# Reading a minibinder's interface with CMP-N-acetylneuraminic acid synthetase

Our target is CMP-N-acetylneuraminic acid synthetase from the Terrabacteria group, possibly one domain of it: MITTAIMPIKLTNERFPGKNTKLLGDKPLLQYELDSLLQLEMLDSVNVYCSDETVCSYLPANARFVKRPEYLDLPTSNFTQIFDSFMKEVDSDIYVYAHATAPFITSETMRQCIEAVASGKYDSAFCAVKIQDYLWQDGEPLNFDPTNVPRSQDLKPIYRETSGVYVFTREAYEKCHRRIGLNPFVKEVTFKEAVDINNPEDFRLAEALLDLDV

The starting binder has 66 residues: MTRAERLARLREQADAALDTLKAAIRAHKASGGDPDSQADVERAIEYLQFLLKMIRDAEDAEDDDQ

A model of the two together, with the target as the first chain:
């Protein structure tokens, strides 16, 4: 069973120029998640999918460069367009789709997601944070009975999807054309692992978290 | 309150929230990983993330004004 990681990278960002190559502590942002992926023995390859070959100077040893067509750098390009293009270059049974903007996703979290999909029990996996709050939608309680209000710790938890990593089979993608299939494994992650870096101010949060154990 | 004044206030609040987060991390480390101090760290992360999202949304409205 072949398992392949892809990290899509666009070196030009409309809101945050140079984000992926900016230093977080002592190394570029993109290297954090790549280093975690590269610890995983079950991965047959770890591929950076980027149109700009200058990214190669930032890649750790054993990460591969796969050139992506420049038209996929358009702001209107979506996941399906980018991933369909990658599949033409790299065939696999399981894909790991990882965003450079989630530097704190751990190798252990990734391993559990991959193993869940590889077991055949799940067609996909994604990460989520646990939310235990009193939630309302359209004037109605969403997750509790208002005539018998539980303590917050007794609420049925709700999970908020994070975007750091997705694992899915080729077959699940071909059936559904999305990163989450019909039978996903949901991996609960910590708030640190859930950090997503999109703006310069997010670096301040991320830098503070470098000293925190997961 | 003007847009510029609202952004300045949000940035001041984010600065304070970052200091709170750093203090919570130091206390957690000093405690040897105590569960109550871990919860404090998590609340501080969540609050700072909330403020950073408010700043981003306000800056996105700036782009529409230009």
């Amino acid at each position: 069973m072949i398992t392949t990681a892809i990290m899509p990278i666009k070196l030009t960002n409309e809101r945050f120029p140079g984000k992926n190559t900016k230093l977080l502590g002592d190394k570029p942002l993109l290297q954090y998640e790549l280093d975690s992926l590269l610890q995983l023995e079950m991965l047959d390859s770890v591929n950076v999918y980027c149109s700009d070959e200058t990214v190669c100077s930032y890649l750790p040893a054993n990460a591969r460069f796969v050139k992506r067509p420049e038209y996929l750098d358009l702001p209107t390009s979506n996941f399906t367009q980018i991933f369909d293009s990658f599949m033409k270059e790299v065939d696999s049974d399981i894909y790991v789709y990882a965003h450079a903007t989630a530097p704190f996703i751990t190798s252990e979290t990734m391993r559990q997601c991959i193993e869940a999909v590889a077991s055949g029990k799940y067609d996909s996996a994604f990460c989520a944070v646990k939310i235990q709050d009193y939630l309302w939608q359209d004037g109605e309680p969403l997750n509790f009975d208002p005539t018998n209000v539980p303590r917050s710790q007794d609420l049925k938890p709700i999970y908020r999807e994070t975007s750091g990593v997705y694992v899915f089979t080729r077959e699940a993608y071909e059936k559904c054309h999305r990163r989450i299939g019909l039978n996903p494994f949901v991996k609960e992650v910590t708030f640190k692992e859930a950090v997503d870096i999109n703006n310069p101010e997010d670096f301040r949060l991320a830098e503070a978290l470098l000293d925190l154990d997961v | 309150m003007t847009r510029a004044e609202r952004l300045a206030r949000l940035r001041e609040q984010a600065d304070a929230a970052l200091d709170t987060l750093k203090a919570a991390i130091r206390a957690h480390k000093a405690s040897g990983g105590d569960p109550d101090s871990q919860a404090d760290v998590e609340r501080a992360i969540e609050y700072l993330q909330f403020l950073l999202k408010m700043i981003r949304d306000a800056e996105d409205a700036e782009d529409d004004d230009q």

The target offers a hydrophobic patch of Phe191, Leu205, Ala208, Leu209 and Leu212, bordered by Arg15, Asn199, Glu201 and Arg204. Two binder helices lie against it. Every structure and binding effect here is computed, not measured.

Each variant is compared with the parent sequence, the best design so far. Residues belong to the binder unless marked as the target's.

## 1. Positions 45 and 49

Ile45 rests on target Phe191 and Leu209, and Gln49 on target Leu205. Which way do Ile45 to Val and Gln49 to Tyr shift affinity?

Downward, by prediction, so the parent stays. Tyr49 keeps the old contact, while Val45 trades target Leu209 for Leu205. Despite gains elsewhere, the shorter valine may fill the patch less well.

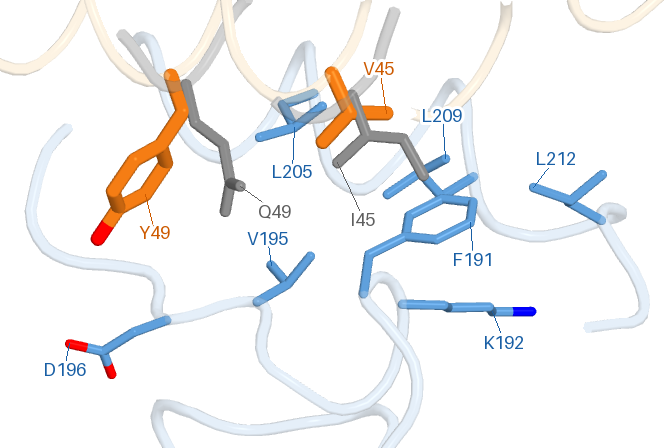
Ile45 to Val and Gln49 to Tyr near target Phe191, Leu205 and Leu209, with old side chains gray, new ones orange and target residues blue. Here and below, any dashes link polar atoms that lie close in one sampled model; the description keeps to bonds found in a majority of the models.

## 2. Positions 56 and 59

Arg56 lies against target Asn199, and Glu59 has no steady partner. Is it true that Arg56 to Gln and Glu59 to Arg would impair recognition?

Not true; predicted recognition stays about level, and the parent is kept. Gln56 hydrogen-bonds to target Asn199, but Arg59 only grazes target Pro200 and Glu201, perhaps too little to matter.

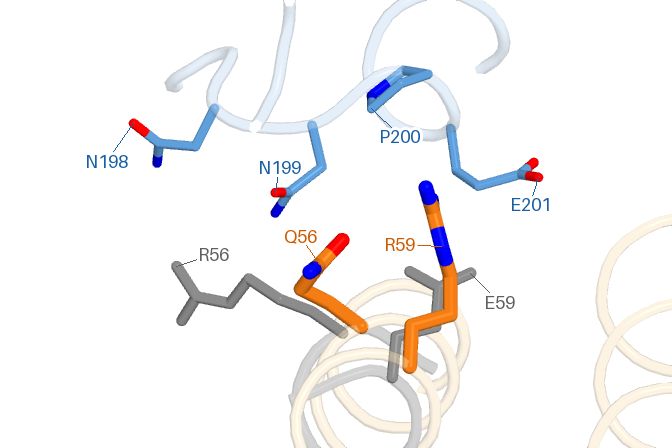
Arg56 to Gln and Glu59 to Arg beside target Asn199, Pro200 and Glu201.

## 3. Positions 29, 52 and 59

Leu52 meets target Glu201, while Lys29 and Glu59 have no lasting contact. Do Lys29 to His, Leu52 to Ile and Glu59 to Arg reduce binding?

No, they increase predicted binding, and this variant becomes the parent. His29 hydrogen-bonds to the backbone of target Asp211, and Ile52 spreads across target Glu201, Asp202 and Leu205. Arg59 now hydrogen-bonds to target Asn199 and forms a salt bridge with target Glu201. Closer packing and complementary charge may both contribute.

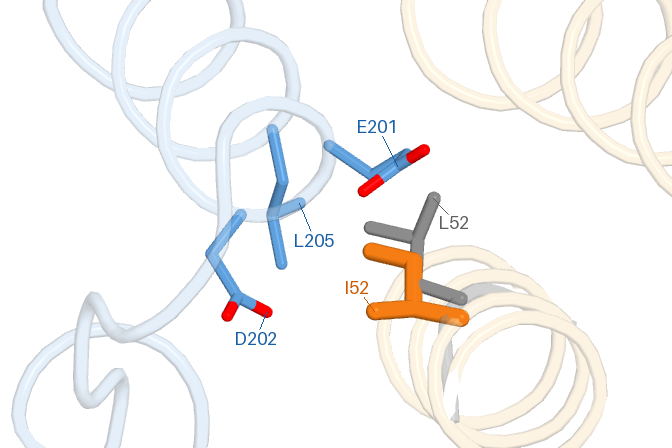
Leu52 to Ile among target Glu201, Asp202 and Leu205.

## 4. Positions 42, 52 and 63

Ile52 sits as just described; Glu42 skims target Phe191, and Asp63 target Arg15. Can Glu42 to Met, Ile52 to Leu and Asp63 to Arg be regarded as beneficial?

No, they are predicted to be severely detrimental and are dropped. The binder has no reliable placement, so its contacts cannot be read. Repulsion between Arg63 and target Arg15 is one guess.

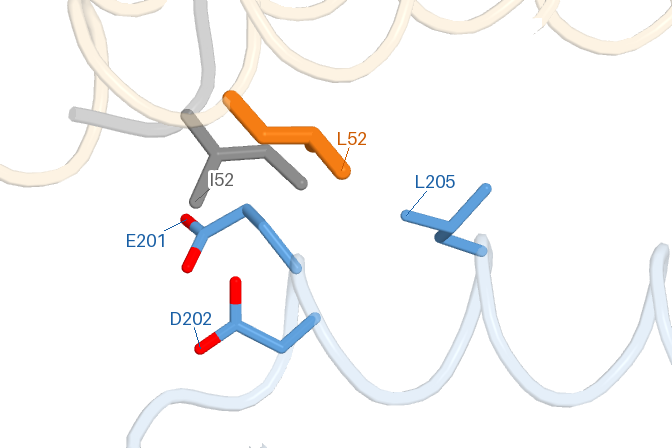
Ile52 to Leu with target Glu201, Asp202 and Leu205.

## 5. Positions 38 and 56

Gln38 brushes target Val214, and Arg56 now only brushes target Arg15 and Asn199. Can you tell whether Gln38 to Met and Arg56 to Gln damage the interface?

They likely benefit binding, and both are carried forward. Met38 lightly touches target Leu212 and Asp213. Gln56 lies against target Arg15 and hydrogen-bonds to target Asn199. Removing a positive charge beside an arginine plausibly helps, although the same substitution brought no net gain in variant 2.

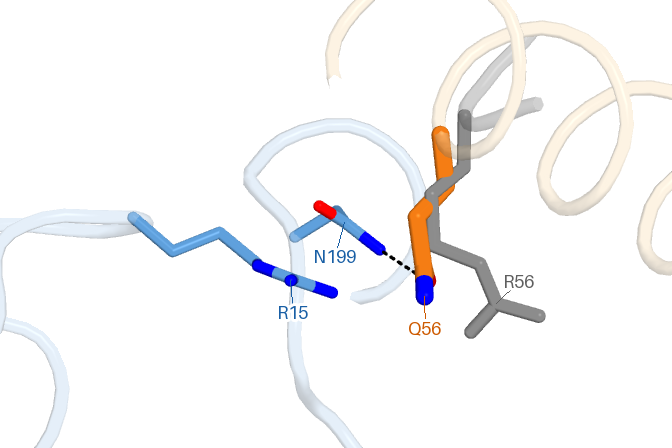
Arg56 to Gln beside target Arg15 and Asn199.

## 6. Positions 18 and 42

Leu18 leans on target Arg204, and Glu42 on target Phe191. What do Leu18 to Val and Glu42 to Phe do to binding?

They weaken it in the model, so neither is kept. Both retain their partners, but Glu46 loses target Phe191. Valine may cover less of the arginine's hydrocarbon stem, or Phe42 may crowd its neighbor.

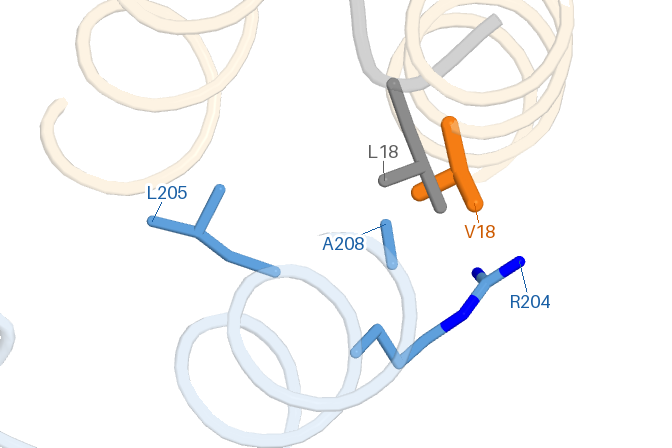
Leu18 to Val near target Arg204, Leu205 and Ala208.

## 7. Positions 46 and 56

Glu46 touches target Phe191, and Gln56 engages target Arg15 and Asn199. Where does affinity move with Glu46 to Gln and Gln56 to Met?

In neither direction; it is likely about unchanged, and the parent stands. Gln46 keeps its contact, while Met56 loses the hydrogen bond and only grazes its partners. Either that bond matters little or Gln46 offsets the loss.

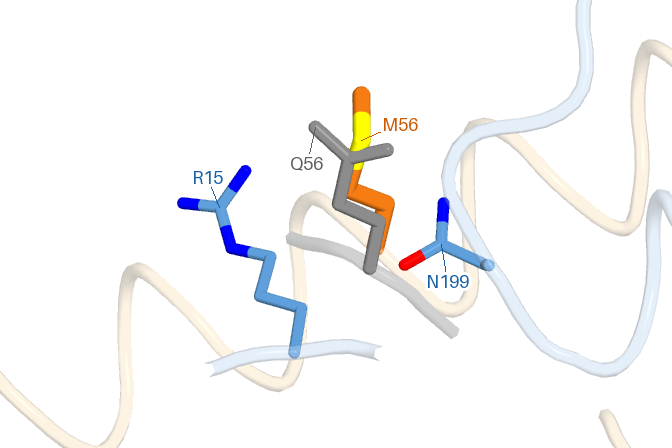
Gln56 to Met beside target Arg15 and Asn199.

## 8. Positions 45, 46 and 49

Ile45 covers target Leu205 and Leu209, Glu46 target Phe191, and Gln49 target Leu205. Would Ile45 to Leu, Glu46 to Met and Gln49 to Phe impair recognition?

Yes, predicted recognition suffers badly, and the variant is discarded. Met46 stays put, Leu45 exchanges target Leu209 for Phe191, and Phe49 finds no steady partner. Extra hydrophobicity apparently cannot replace a good fit.

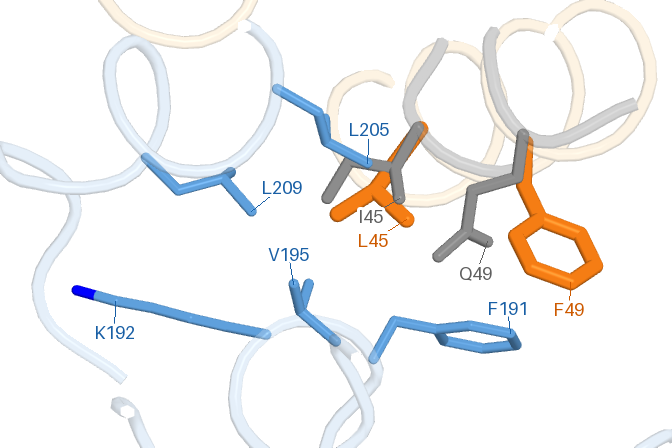
Ile45 to Leu and Gln49 to Phe near target Phe191, Leu205 and Leu209.

## 9. Positions 11, 55 and 59

Arg11 and Arg59 form salt bridges with target Glu201, against which Ile55 rests; Arg59 also bonds to target Asn199. Do Arg11 to Phe, Ile55 to His and Arg59 to Lys reduce binding?

Yes, computed binding falls sharply, so the parent remains. His55 hydrogen-bonds to target Glu201, but Phe11 and Lys59 hardly reach it. The lost salt bridges are a likely cost: lysine keeps the charge but lacks arginine's broad hydrogen-bonding head.

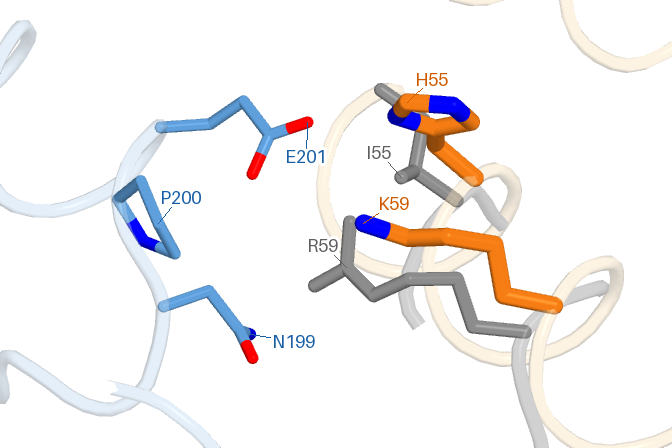
Arg59 to Lys and Ile55 to His near target Asn199 and Glu201.

## 10. Positions 28 and 52

His28 skims target Leu212 and Asp213, and Ile52 presses on target Glu201 and Asp202. Are His28 to Leu and Ile52 to Val beneficial for engagement?

No, they are predicted to be very harmful and are set aside. Leu28 remains peripheral, and Val52 loses target Asp202. A missing methyl group may leave a gap, though position 28 could share the blame.

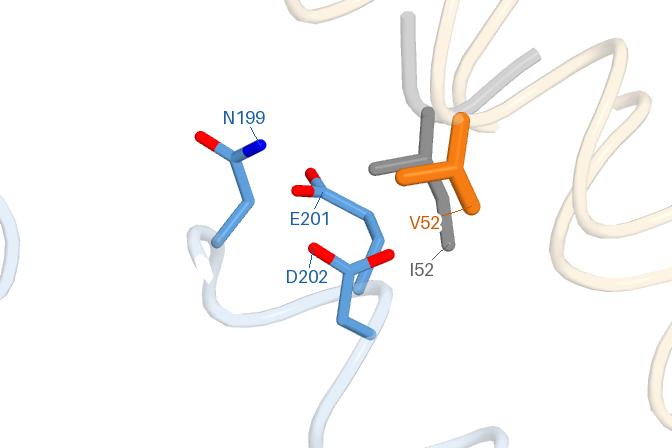
Ile52 to Val near target Glu201 and Asp202.

## 11. Positions 18 and 48

Leu18 lies along target Arg204, and Leu48 on target Leu205. Would you say Leu18 to Arg and Leu48 to Phe damage the interface?

Yes, binding likely suffers greatly, and we keep the parent. Phe48 touches target Leu205 and Arg204, but Arg18 brings its own positive charge close to the latter. Repulsion may outweigh the added packing.

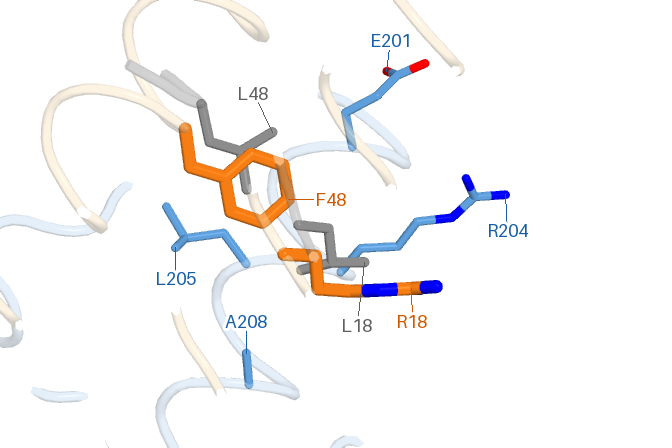
Leu18 to Arg and Leu48 to Phe near target Arg204 and Leu205.

## 12. Positions 18 and 25

Leu18 still meets target Arg204, while Ile25 rests on target Leu212. What do Leu18 to Lys and Ile25 to Lys do to binding?

They weaken predicted binding drastically and are rejected. No dependable arrangement of the complex emerges. Presumably lysine suits neither a positive neighbor nor a hydrophobic one.

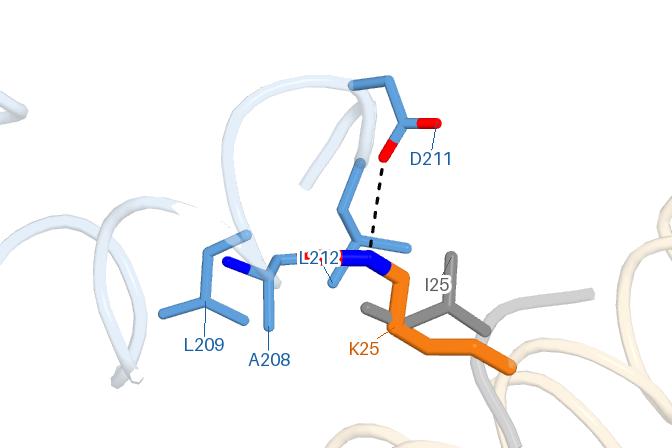
Ile25 to Lys near target Ala208, Leu209 and Leu212.

## 13. Positions 45, 52 and 56

Ile45 contacts target Leu205 and Leu209, Ile52 target Glu201 and Asp202, and Gln56 target Arg15 and Asn199. Which way do Ile45 to Leu, Ile52 to Ala and Gln56 to Asn move affinity?

Downward; affinity likely drops, and the parent stays. Leu45 adds target Phe191, and Asn56 moves its hydrogen bond to target Arg15. Ala52, like valine earlier, loses target Asp202, again suggesting that this position needs bulk.

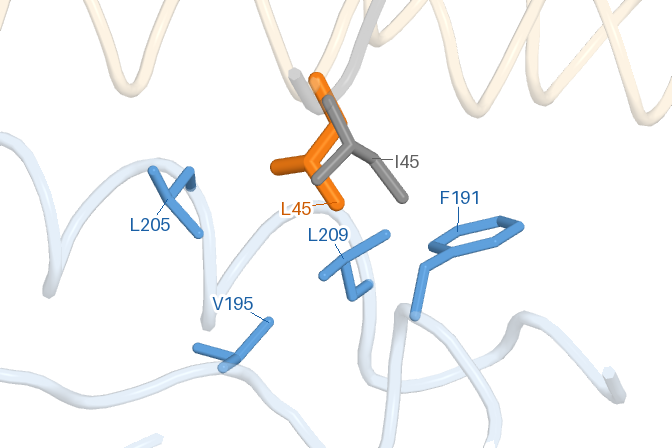
Ile45 to Leu among target Phe191, Leu205 and Leu209.

## 14. Positions 42 and 46

Glu42 and Glu46 both touch target Phe191. Is it true that Glu42 to Asp and Glu46 to Gln would impair recognition?

Not true; recognition is predicted to improve, giving us a new parent. Both keep the same partner, so the contacts do not explain the gain. In the starting design Glu46 lay near target Asp133, so neutralizing it may ease repulsion, though variant 7 showed no net benefit.

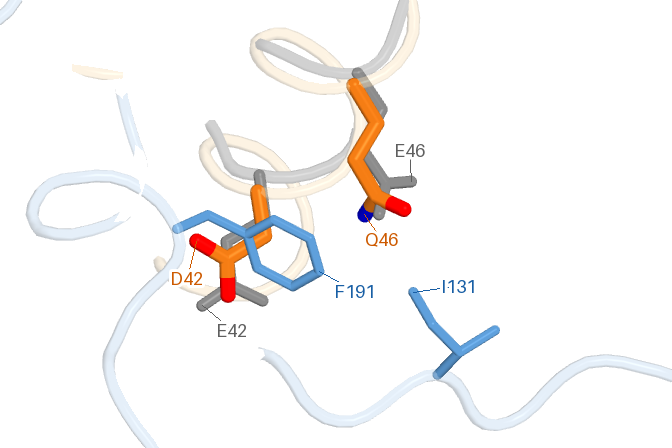
Glu42 to Asp and Glu46 to Gln near target Ile131 and Phe191.

## 15. Positions 22, 34 and 54

Lys22 rests on target Ala208, while Asp34 and Met54 make no steady contact. Do Lys22 to Arg, Asp34 to Ser and Met54 to Gln reduce binding?

No, modelled binding holds, and the parent is retained. Arg22 lies on the same alanine, probably because it offers a similar stem, and the others stay clear of the target.

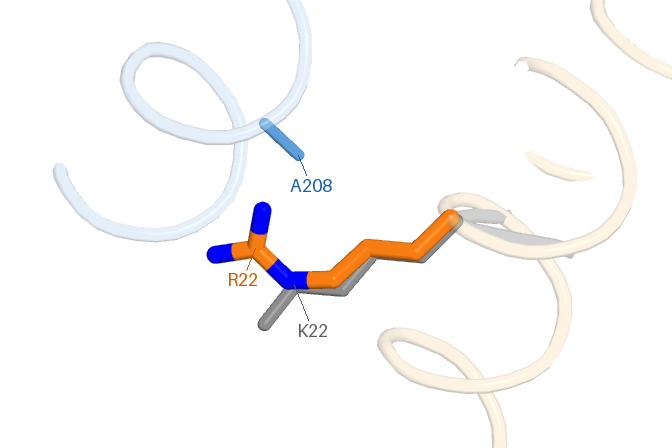
Lys22 to Arg beside target Ala208.

## 16. Positions 15, 18 and 59

Asp15 forms a salt bridge with target Arg204, which Leu18 also touches; Arg59 holds target Asn199 and Glu201. Can Asp15 to Tyr, Leu18 to Asn and Arg59 to Gln be considered beneficial?

No, they are predicted to be detrimental and are not adopted. Tyr15 lies against target Arg204 and Asn18 hydrogen-bonds to its backbone, while Gln59 disengages. These new contacts seem a poor exchange for the charge pairs.

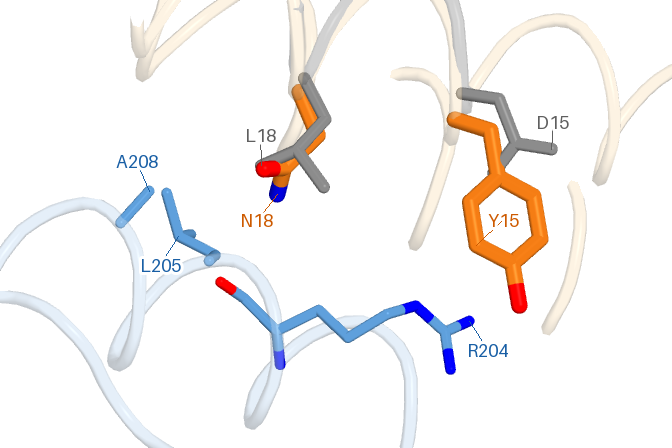
Leu18 to Asn and Asp15 to Tyr near target Arg204.

## 17. Positions 42, 48 and 59

Asp42 touches target Phe191, Leu48 target Leu205, and Arg59 target Asn199 and Glu201. Can you tell whether Asp42 to Lys, Leu48 to Phe and Arg59 to Gly damage the interface?

Yes, binding likely suffers heavily, so the parent stands. Lys42 keeps its partner and Phe48 adds target Glu201, but Gly59 loses contact and the binder shifts. Glycine removes the salt bridge and may also loosen the helix.

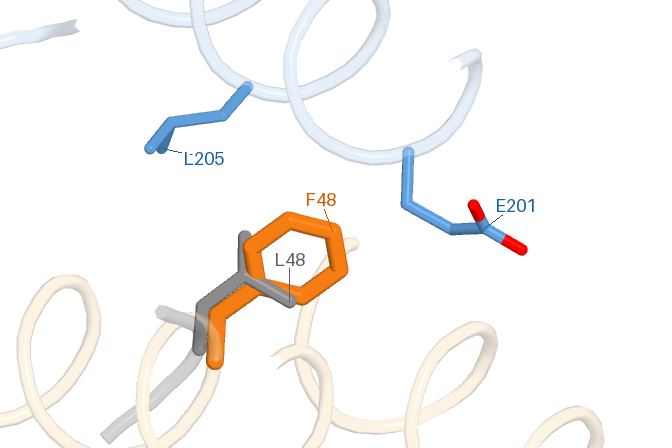
Leu48 to Phe near target Glu201 and Leu205.

## What this target wants

The best design is variant 14, predicted to bind far better than the start, with a confidently modelled interface. It carries His29, Met38, Asp42, Gln46, Ile52, Gln56 and Arg59: MTRAERLARLREQADAALDTLKAAIRAHHASGGDPDSMADVDRAIQYLQFLIKMIQDARDAEDDDQ

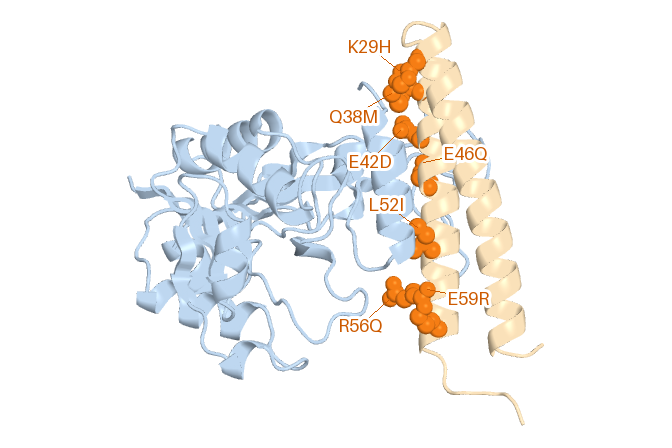
The final complex, with the target pale blue, the binder pale orange and side chains that differ from the start as orange spheres.

Substitutions always came in groups, so individual preferences are inferences. The predictions favor an aliphatic core: Ile25 and Val41 on target Leu212, Ile45 on target Phe191 and Leu209, Leu48 on target Leu205, Ile52 across target Glu201, Asp202 and Leu205, and Leu18 along target Arg204.

Around it they favor matched polar groups: Asp15 with target Arg204, Asp60 with target Arg15, Arg59 with target Asn199 and Glu201, and His29 with the backbone of target Asp211 and Asp213. Asp42 and Gln46 suit the edge of target Phe191, and a neutral residue such as glutamine suits position 56.

They disfavor positive charge at 18 or 25, smaller side chains at 18, 45 or 52, aromatic rings at 42, 48 or 49, and giving up the arginine at 59.